How do you grip a small protein whose surface is crowded with negative charge? The site in question, on the acyl carrier protein of the actinomycete Act minimal polyketide synthase, mixes aspartates and glutamates with hydrophobic side chains across several helices and loops. A binder has to cover the greasy parts without leaving the carboxylates cut off from water and unpaired.

The target sequence: MRLTQADLVRAIRAAAGDSELADLDGDILELRFDELGYDSLALLEVAATLRRTHGITVPEDAVVELGTPAELLRFVNEGVR

The starting binder, an antibody Fv: VH: EVQLVQSGAEVKKPGESLKISCKGSGYTSRIRRIGWVRQMPGKGLEWMGMIVALIDLPYYSEKFKVQVTISADKSISTAYLQWSSLKASDTAMYYCARPKSGKSTELFYWGQGTLVTVSS VL: DIVMTQTPLSLSVTPGQPASISCRSSQSLLRRNGKTYLHWYLQKPGQSPQLLIYEASNRASGVPDRFSGSGSGTDFTLKISRVEAEDVGVYYCMQTLRATATFGQGTKVEIK

Modelled complex:
Amino acid sequence: MRLTQADLVRAIRAAAGDSELADLDGDILELRFDELGYDSLALLEVAATLRRTHGITVPEDAVVELGTPAELLRFVNEGVR
Amino acid sequence: EVQLVQSGAEVKKPGESLKISCKGSGYTSRIRRIGWVRQMPGKGLEWMGMIVALIDLPYYSEKFKVQVTISADKSISTAYLQWSSLKASDTAMYYCARPKSGKSTELFYWGQGTLVTVSS
Amino acid sequence: DIVMTQTPLSLSVTPGQPASISCRSSQSLLRRNGKTYLHWYLQKPGQSPQLLIYEASNRASGVPDRFSGSGSGTDFTLKISRVEAEDVGVYYCMQTLRATATFGQGTKVEIK
């Protein structure tokens, strides 16, 4: 089962709210999270939400390293299998 | 302190393959994002590409996209730059470099360089 | 790719005098987060490049305060208030706006 952009956007909205800098339903995959207005704490909350809603574990050091929605989706879907 | 240690100089002939390495060492040796920069003799710096080692995701400049392969082995904190068939025009100094952290984009830590000489 | 254009390409400076290097990008390097993805490097003779200025105006750790960066959007300047013998080398601007990056052509600074 693959996490979609829509799934990620729902987790972001639930954990950290809408972006003030961009439309999350738009073409955001290659934008940096800080260009979307999310800091590391916000991303840790997104990771916690994904664990709760999808059973997905994103380690804290991965959160720091993954800079875009595309990179996060690749990590989650390709996995540290 | 992070150190990037590159493999030694290479003297090759056209048509040969080559894989050079860049190993992270020091206090925080985990590689994260590693970029590769070419400098031809007497010329300026050229950004070739980078790899996000955690997810095995390379990014290439258009010029180098089909000329080289960038890869990494997280288990030994090493990134690689590889040619399947060298040309004389590949004669250059090759640097690896990485940002200070995952939030930074500027190249902060630099390897010592690997001189590759390709001559017939 | 974003084209980075440096001027001048070569500069001869009397010790103690100021120097100024210009860098222009083919598109704005300012992002929605207010950051400007323009950086300056020095490559001293026989050495690896070293970071001088990041995000247009921030000095990297250990860089003397005689180095300063300014500009935004597409036009950027590196200034050296008093050039010293150890400042010789080639200076590069670099953009990291997206996943792919680009260097300028370089500016060689020499002491006359």
């Amino acid at each position: 089962m693959r996490l979609t952009q829509a799934d990620l956007v729902r987790a972001i909205r639930a954990a950290a709210g809408d972006s003030e800098l961009a439309d999350l339903d738009g073409d955001i995959l290659e934008l940096r999270f800080d260009e979307l207005g999310y800091d590391s704490l916000a991303l840790l909350e997104v990771a916690a939400t994904l664990r709760r809603t999808h059973g997905i574990t994103v380690p804290e050091d991965a959160v720091v390293e993954l800079g875009t929605p595309a990179e996060l989706l690749r990590f989650v879907n390709e996995g540290v299998r | 302190e992070v150190q990037l240690v590159q493999s030694g100089a290479e003297v090759k002939k056209p048509g040969e393959s080559l894989k050079i390495s860049c190993k992270g060492s020091g206090y925080t040796s985990r590689i994260r994002r590693i970029g590769w920069v070419r400098q031809m003799p007497g010329k300026g710096l050229e950004w070739m590409g980078m790899i996000v080692a955690l997810i095995d995701l390379p990014y290439y400049s258009e010029k180098f996209k089909v000329q080289v392969t960038i890869s990494a082995d997280k288990s030994i904190s090493t990134a690689y730059l590889q040619w399947s068939s060298l040309k004389a025009s590949d004669t250059a100094m090759y640097y690896c470099a990485r940002p200070k952290s995952g939030k930074s984009t500027e190249l902060f830590y630099w390897g010592q360089g690997t001189l590759v000489t390709v001559s017939s | 790719d974003i084209v980075m254009t440096q001027t001048p390409l070569s500069l001869s400076v009397t010790p103690g005098q100021p120097a100024s290097i210009s860098c222009r990008s083919s598109q704005s390097l300012l992002r929605r987060n207010g950051k400007t993805y323009l950086h300056w490097y020095l490559q001293k003779p026989g050495q690896s490049p070293q970071l001088l200025i990041y995000e247009a105006s921030n000095r990297a750790s250990g860089v003397p305060d005689r180095f300063s960066g300014s500009g935004s959007g597409t036009d950027f300047t590196l200034k050296i208030s008093r050039v010293e013998a150890e400042d010789v080398g080639v200076y590069y601007c670099m953009q990291t706006l997206r996943a792919t990056a680009t260097f300028g052509q370089g500016t060689k600074v020499e002491i006359k």

Every structure and binding effect here, however plausible, is a computed prediction and not a measurement. Numbering runs sequentially along each chain, not by an antibody scheme. Binder residues are labelled heavy or light, and all others belong to the target.

At the start, heavy CDR-H1 pairs arginines with D61, E65 and E71, CDR-H2 rests on L66 and F75, and light CDR-L1 meets D34 and E35. Each trial mutates the running best and is compared with it.

Trial 1 is heavy K103W, in CDR-H3, where the lysine hydrogen-bonds to S40. The prediction is improved binding, and the mutation is kept. The tryptophan nestles among F33, D34, Y38, D39, S40, L43 and V64 and hydrogen-bonds to the backbone of V63 and L66, while heavy G102 gains a backbone-to-backbone bond with V64. The indole seems to fill a partly hydrophobic pocket that lysine leaves unused.

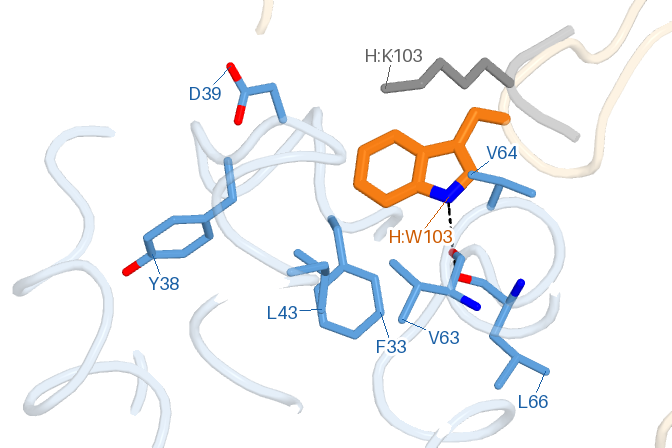
Heavy K103W, with the old side chain in gray, the new one in orange, and target residues including F33, Y38, L43 and V64 in blue. Only one of the repeated predictions is pictured each time, with dashes for its possible hydrogen bonds; the text counts only contacts that most of the models share.

Trial 2, heavy L54V + light Y37Q, changes a leucine lying against A62, L66 and F75 and a tyrosine lying against target R32. The pair makes predicted binding much weaker. No reliable bound structure emerges, so there are no new contacts to interpret, and neither mutation can be singled out.

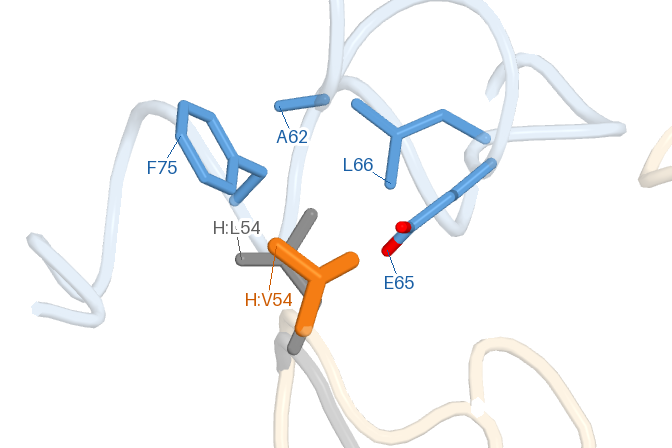
Heavy L54V beside target A62, E65, L66 and F75.

Trial 3, heavy G102Y, replaces a glycine whose backbone bonds to V64 and E65. If it is introduced, binding is expected to weaken. The tyrosine leans on those same residues, but neighboring heavy W103 loses its contact with V64 and its bond to V63. A bulky side chain here probably nudges the tryptophan out of place.

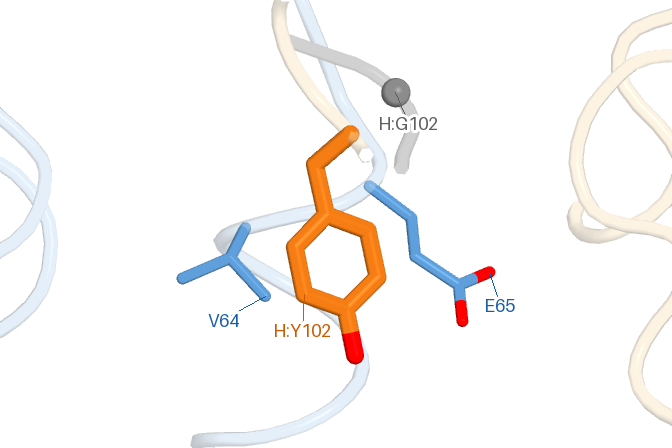
Heavy G102Y with target V64 and E65.

Trial 4, heavy W103M + light R32Y, alters the pocket tryptophan and a CDR-L1 arginine that touches L21 and E35 and bonds to the L21 backbone. This variant is predicted to bind far less tightly than the running best. Methionine keeps only the D34 contact, and tyrosine only its packing against L21. An emptied pocket is a likely cause, though both mutations may contribute.

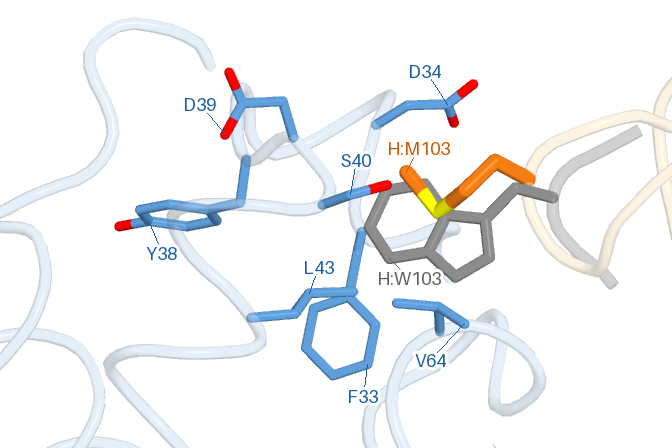
Heavy W103M among target residues including F33, D34, Y38 and L43.

Trial 5, light A99N, changes a CDR-L3 alanine with no consistent target contact. Relative to the running best, it probably binds better, according to the model, and it is carried forward. The asparagine hydrogen-bonds to E30, which suggests that its amide is long and polar enough to engage a loop that alanine cannot.

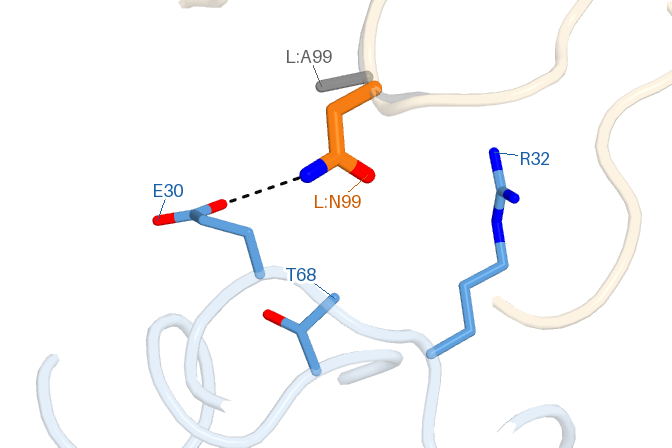
Light A99N near target E30, R32 and T68.

Trial 6, heavy S101N + light N99L, swaps a serine that grazes V64 and E65 along with the asparagine bonded to E30. The computed result is severely impaired binding. Heavy N101 stays just as peripheral, while light L99 only skims E30, R32, T68 and E71 on the target. Leucine's side chain cannot hydrogen-bond and may suit these polar surroundings poorly, but its effect is not isolated.

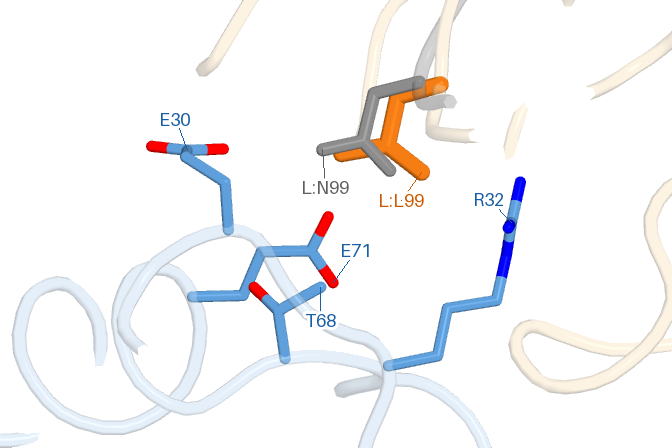
Light N99L with target E30, R32, T68 and E71.

Trial 7, heavy P58V + light A101G, involves CDR-H2 and CDR-L3 residues that make no lasting contact with the target. Together they make predicted binding stronger, and both are kept. Neither new residue engages the target either. Light N33 gains a bond to the D34 backbone, while CDR-L3 loses bonds to target R32 and E30. The loops may settle differently, but the contacts do not explain the gain.

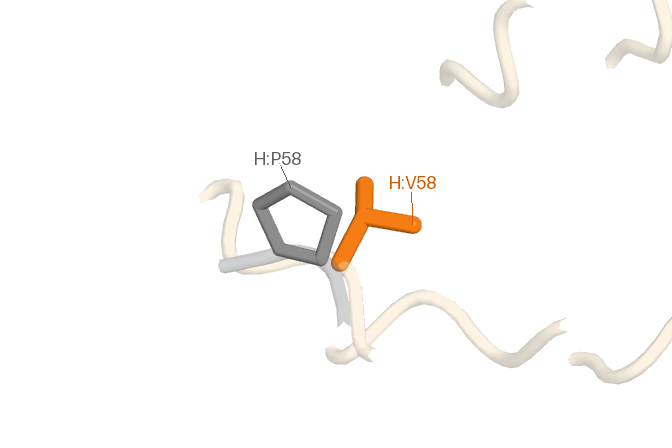
Heavy P58V, with no target residue close enough to draw.

Trial 8, heavy L54V + heavy S101I, changes the leucine on A62, L66 and F75 and the serine at the fringe of V64 and E65. With both introduced, binding is expected to weaken sharply. Valine no longer reaches A62, isoleucine finds no stable partner, and heavy G102 and heavy W103 lose their bonds to V64 and V63. Shorter reach or a disturbed CDR-H3 could be responsible.

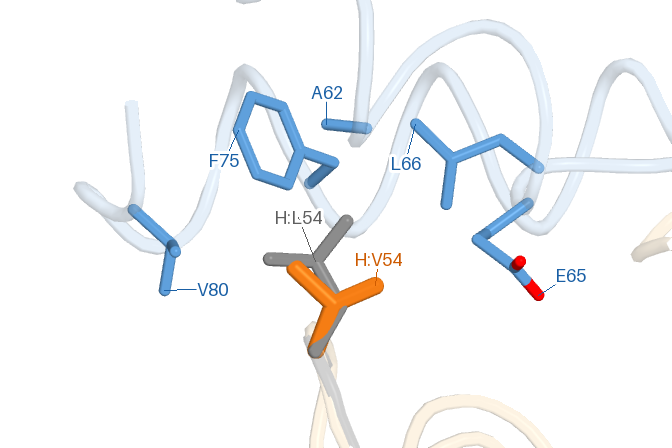
Heavy L54V with target A62, E65, L66, F75 and V80.

Trial 9, heavy R30T, removes a CDR-H1 arginine that only brushes D61 in the running best. The variant is predicted to bind about as tightly, and it is not adopted. Threonine makes no sustained contact, so the arginine apparently contributes little in this setting.

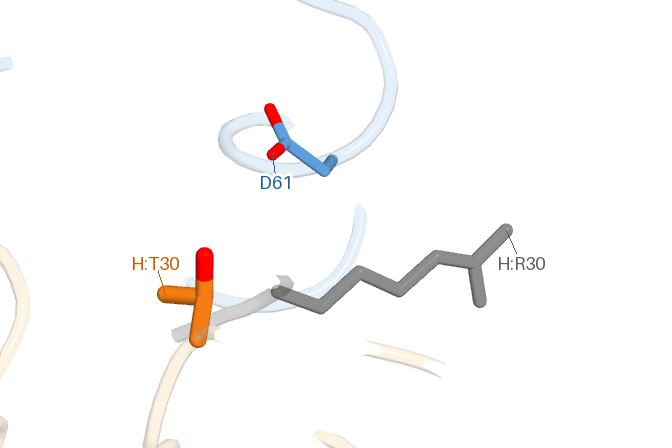
Heavy R30T near target D61.

Trial 10, heavy S101V + heavy W103Q, changes the serine bordering V64 and E65 and the tryptophan seated among F33, Y38 and L43. Against the running best, the model suggests far worse binding. Valine scarcely reaches E65, and glutamine hydrogen-bonds to target R32 but gives up the pocket packing. A polar contact seems a poor substitute for a buried ring, although the valine may share the blame.

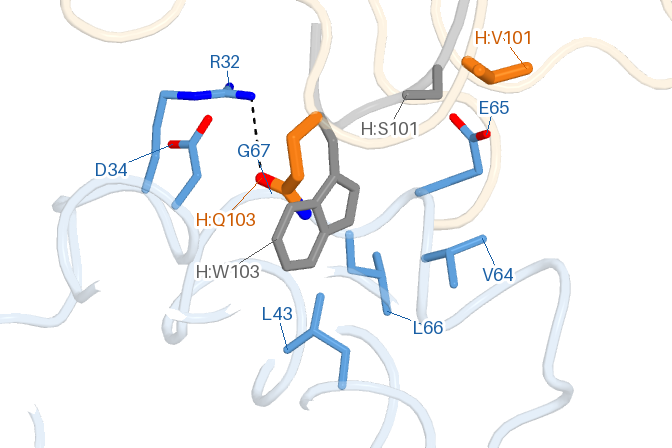
Heavy S101V + heavy W103Q with target residues including R32, L43, V64 and E65.

Trial 11, heavy I31L + heavy W103F, replaces an isoleucine at the edge of E65 and the same pocket tryptophan. The prediction is impaired binding. Leucine picks up D61, and phenylalanine holds much of the pocket but loses D34, Y38 and the bonds to V63 and L66. Tryptophan's extra size and ring NH may both matter, with the caveat that two positions change.

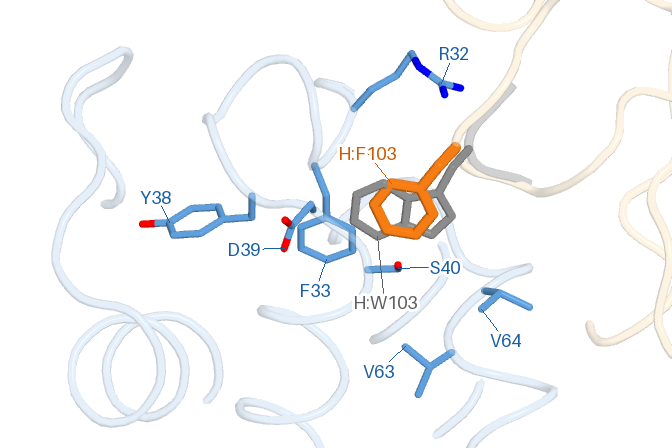
Heavy W103F among target residues including F33, Y38, V63 and V64.

Trial 12, heavy R33N, replaces an arginine that forms a salt bridge with E71 and bonds to the E65 backbone. It makes modelled binding weaker. Asparagine retains only a glancing contact with E65, presumably because it lacks both the length and the charge to span these glutamates.

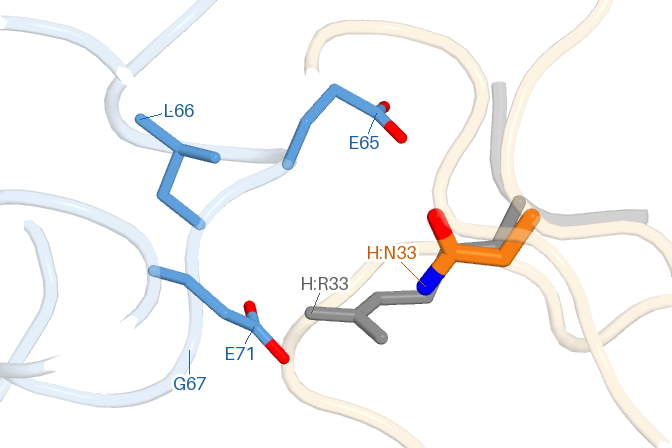
Heavy R33N with target E65, L66, G67 and E71.

Trial 13, heavy V52T, changes a CDR-H2 valine in marginal contact with E65, L66 and E71. If it is introduced, binding is expected to weaken greatly. Threonine still skirts E65 and E71 but not L66, and light N33 loses its bond to D34. Burying a hydroxyl may be costly, but these small contact changes hardly explain so large a drop.

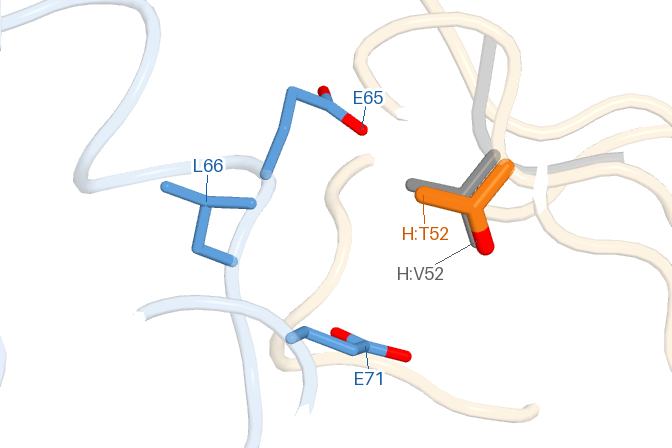
Heavy V52T beside target E65, L66 and E71.

Trial 14, heavy L54M + heavy I55A, alters the leucine on A62, L66 and F75 and the adjacent isoleucine on L66, E71, R74 and F75. This variant is predicted to bind more tightly than the running best and takes its place. Methionine stretches across D61, A62, E65 and F75, while alanine keeps the E71 contact and a backbone bond to R74. Heavy V52 and heavy Y59 now press against E71, and light N99 bonds to the E30 backbone. A flexible side chain next to a small one may let the loop sit closer, but the credit belongs to the pair.

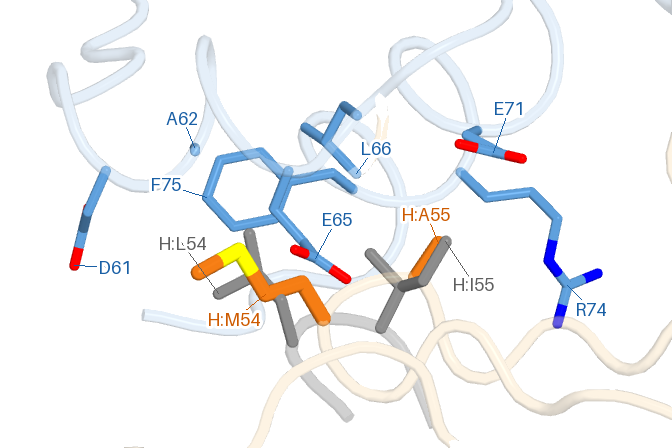
Heavy L54M + heavy I55A with target residues including D61, A62, E71 and F75.

Trial 15, light N33D, changes an asparagine that lies against D34 and E35 and bonds to the D34 backbone. Relative to the running best, it probably binds much worse, the model indicates. The aspartate loses that bond and brings its negative charge close to D34. Since its shape is nearly unchanged, repulsion and the missing hydrogen-bond donor are the likely causes.

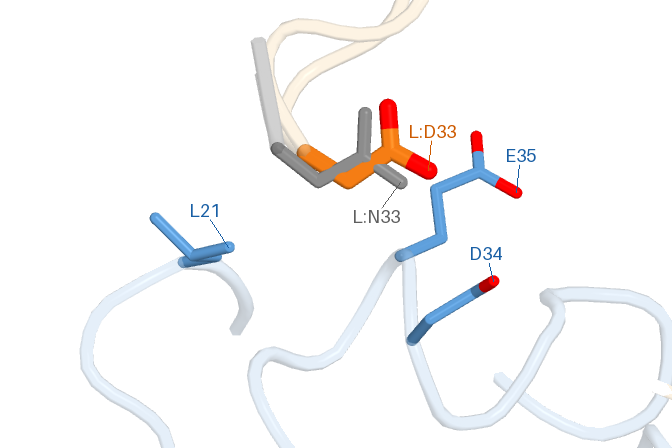
Light N33D with target L21, D34 and E35.

Trial 16, heavy R30E + heavy G102Y, replaces an arginine now salt-bridged to D61 and the glycine whose backbone bonds to target R32 and V64. The computed outcome is greatly impaired binding. Glutamate finds no steady partner, tyrosine rests on V64 and E65, and heavy W103 again loses its bond to V63. That echoes heavy G102Y alone, and the charge reversal may add to the cost.

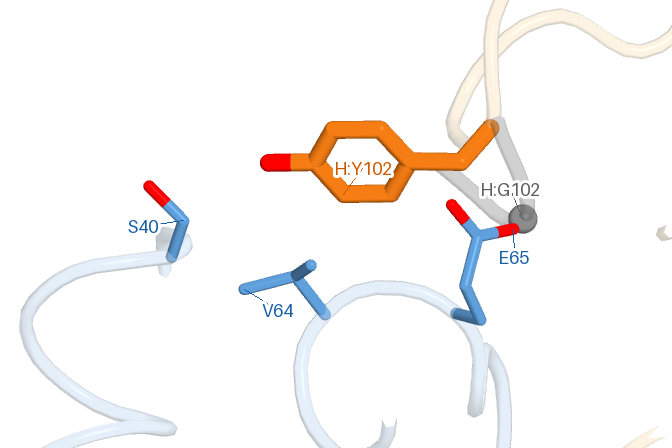
Heavy G102Y near target S40, V64 and E65.

Trial 17, heavy R32K + light R31E, changes one arginine resting on E65 and another salt-bridged to E35. The pair leaves predicted binding about the same and is not kept. Lysine preserves the E65 contact, while glutamate sits against E35 despite their like charges. Exposure to water may soften the repulsion, or new packing by heavy R30 and light R32 may offset it.

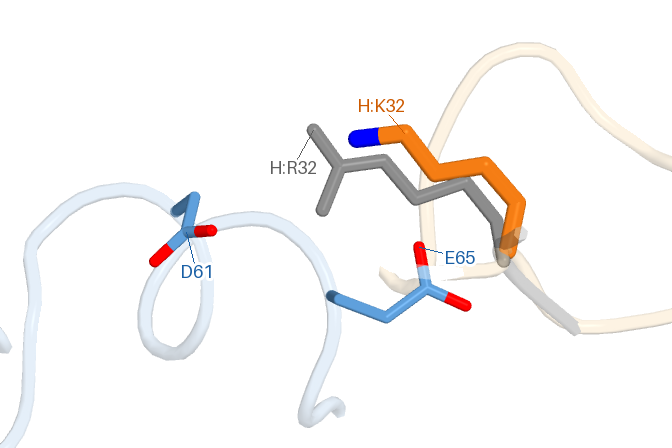
Heavy R32K with target D61 and E65.

The overall best is the design from trial 14, carrying heavy L54M + I55A + P58V + K103W and light A99N + A101G. It is predicted to bind far better than the start, with a confidently modelled interface.

Its sequence: VH: EVQLVQSGAEVKKPGESLKISCKGSGYTSRIRRIGWVRQMPGKGLEWMGMIVAMADLVYYSEKFKVQVTISADKSISTAYLQWSSLKASDTAMYYCARPKSGWSTELFYWGQGTLVTVSS VL: DIVMTQTPLSLSVTPGQPASISCRSSQSLLRRNGKTYLHWYLQKPGQSPQLLIYEASNRASGVPDRFSGSGSGTDFTLKISRVEAEDVGVYYCMQTLRNTGTFGQGTKVEIK

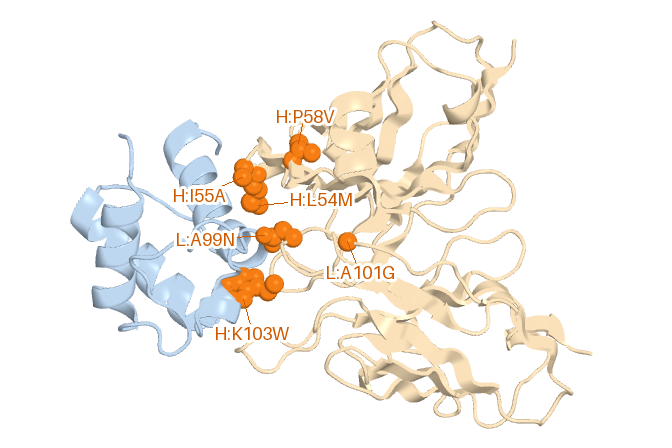
The whole final complex, with the target in pale blue, the binder in pale orange and the side chains that differ from the start as orange spheres.

So what does this target want? The predictions favor a large aromatic anchor at heavy 103, in the pocket around F33, Y38, L43 and V64. Tryptophan fares best among the residues tried, with glycine at heavy 102 pairing with the V64 backbone. Against the helices bearing A62, E71 and F75, they favor a nonpolar valine at heavy 52 and the combination of methionine at heavy 54 with alanine at heavy 55. Away from the contact surface, heavy V58 and light G101 help as a pair, for unclear reasons.

Around the acidic residues, placement seems to count for more than net charge. The predictions favor arginine at heavy 33, spanning E65 and E71, and neutral amides at light 33 and light 99, facing D34 and E30. The arginines at heavy 30, heavy 32 and light 31 look more negotiable.

The clearest things to avoid are a negative charge at light 33, a hydroxyl at heavy 52, bulk at heavy 102 and a short, neutral side chain at heavy 33. Valine at heavy 54, leucine at light 99, larger residues at heavy 101 and smaller ones at heavy 103 also deserve caution, though most of that evidence comes from paired mutations.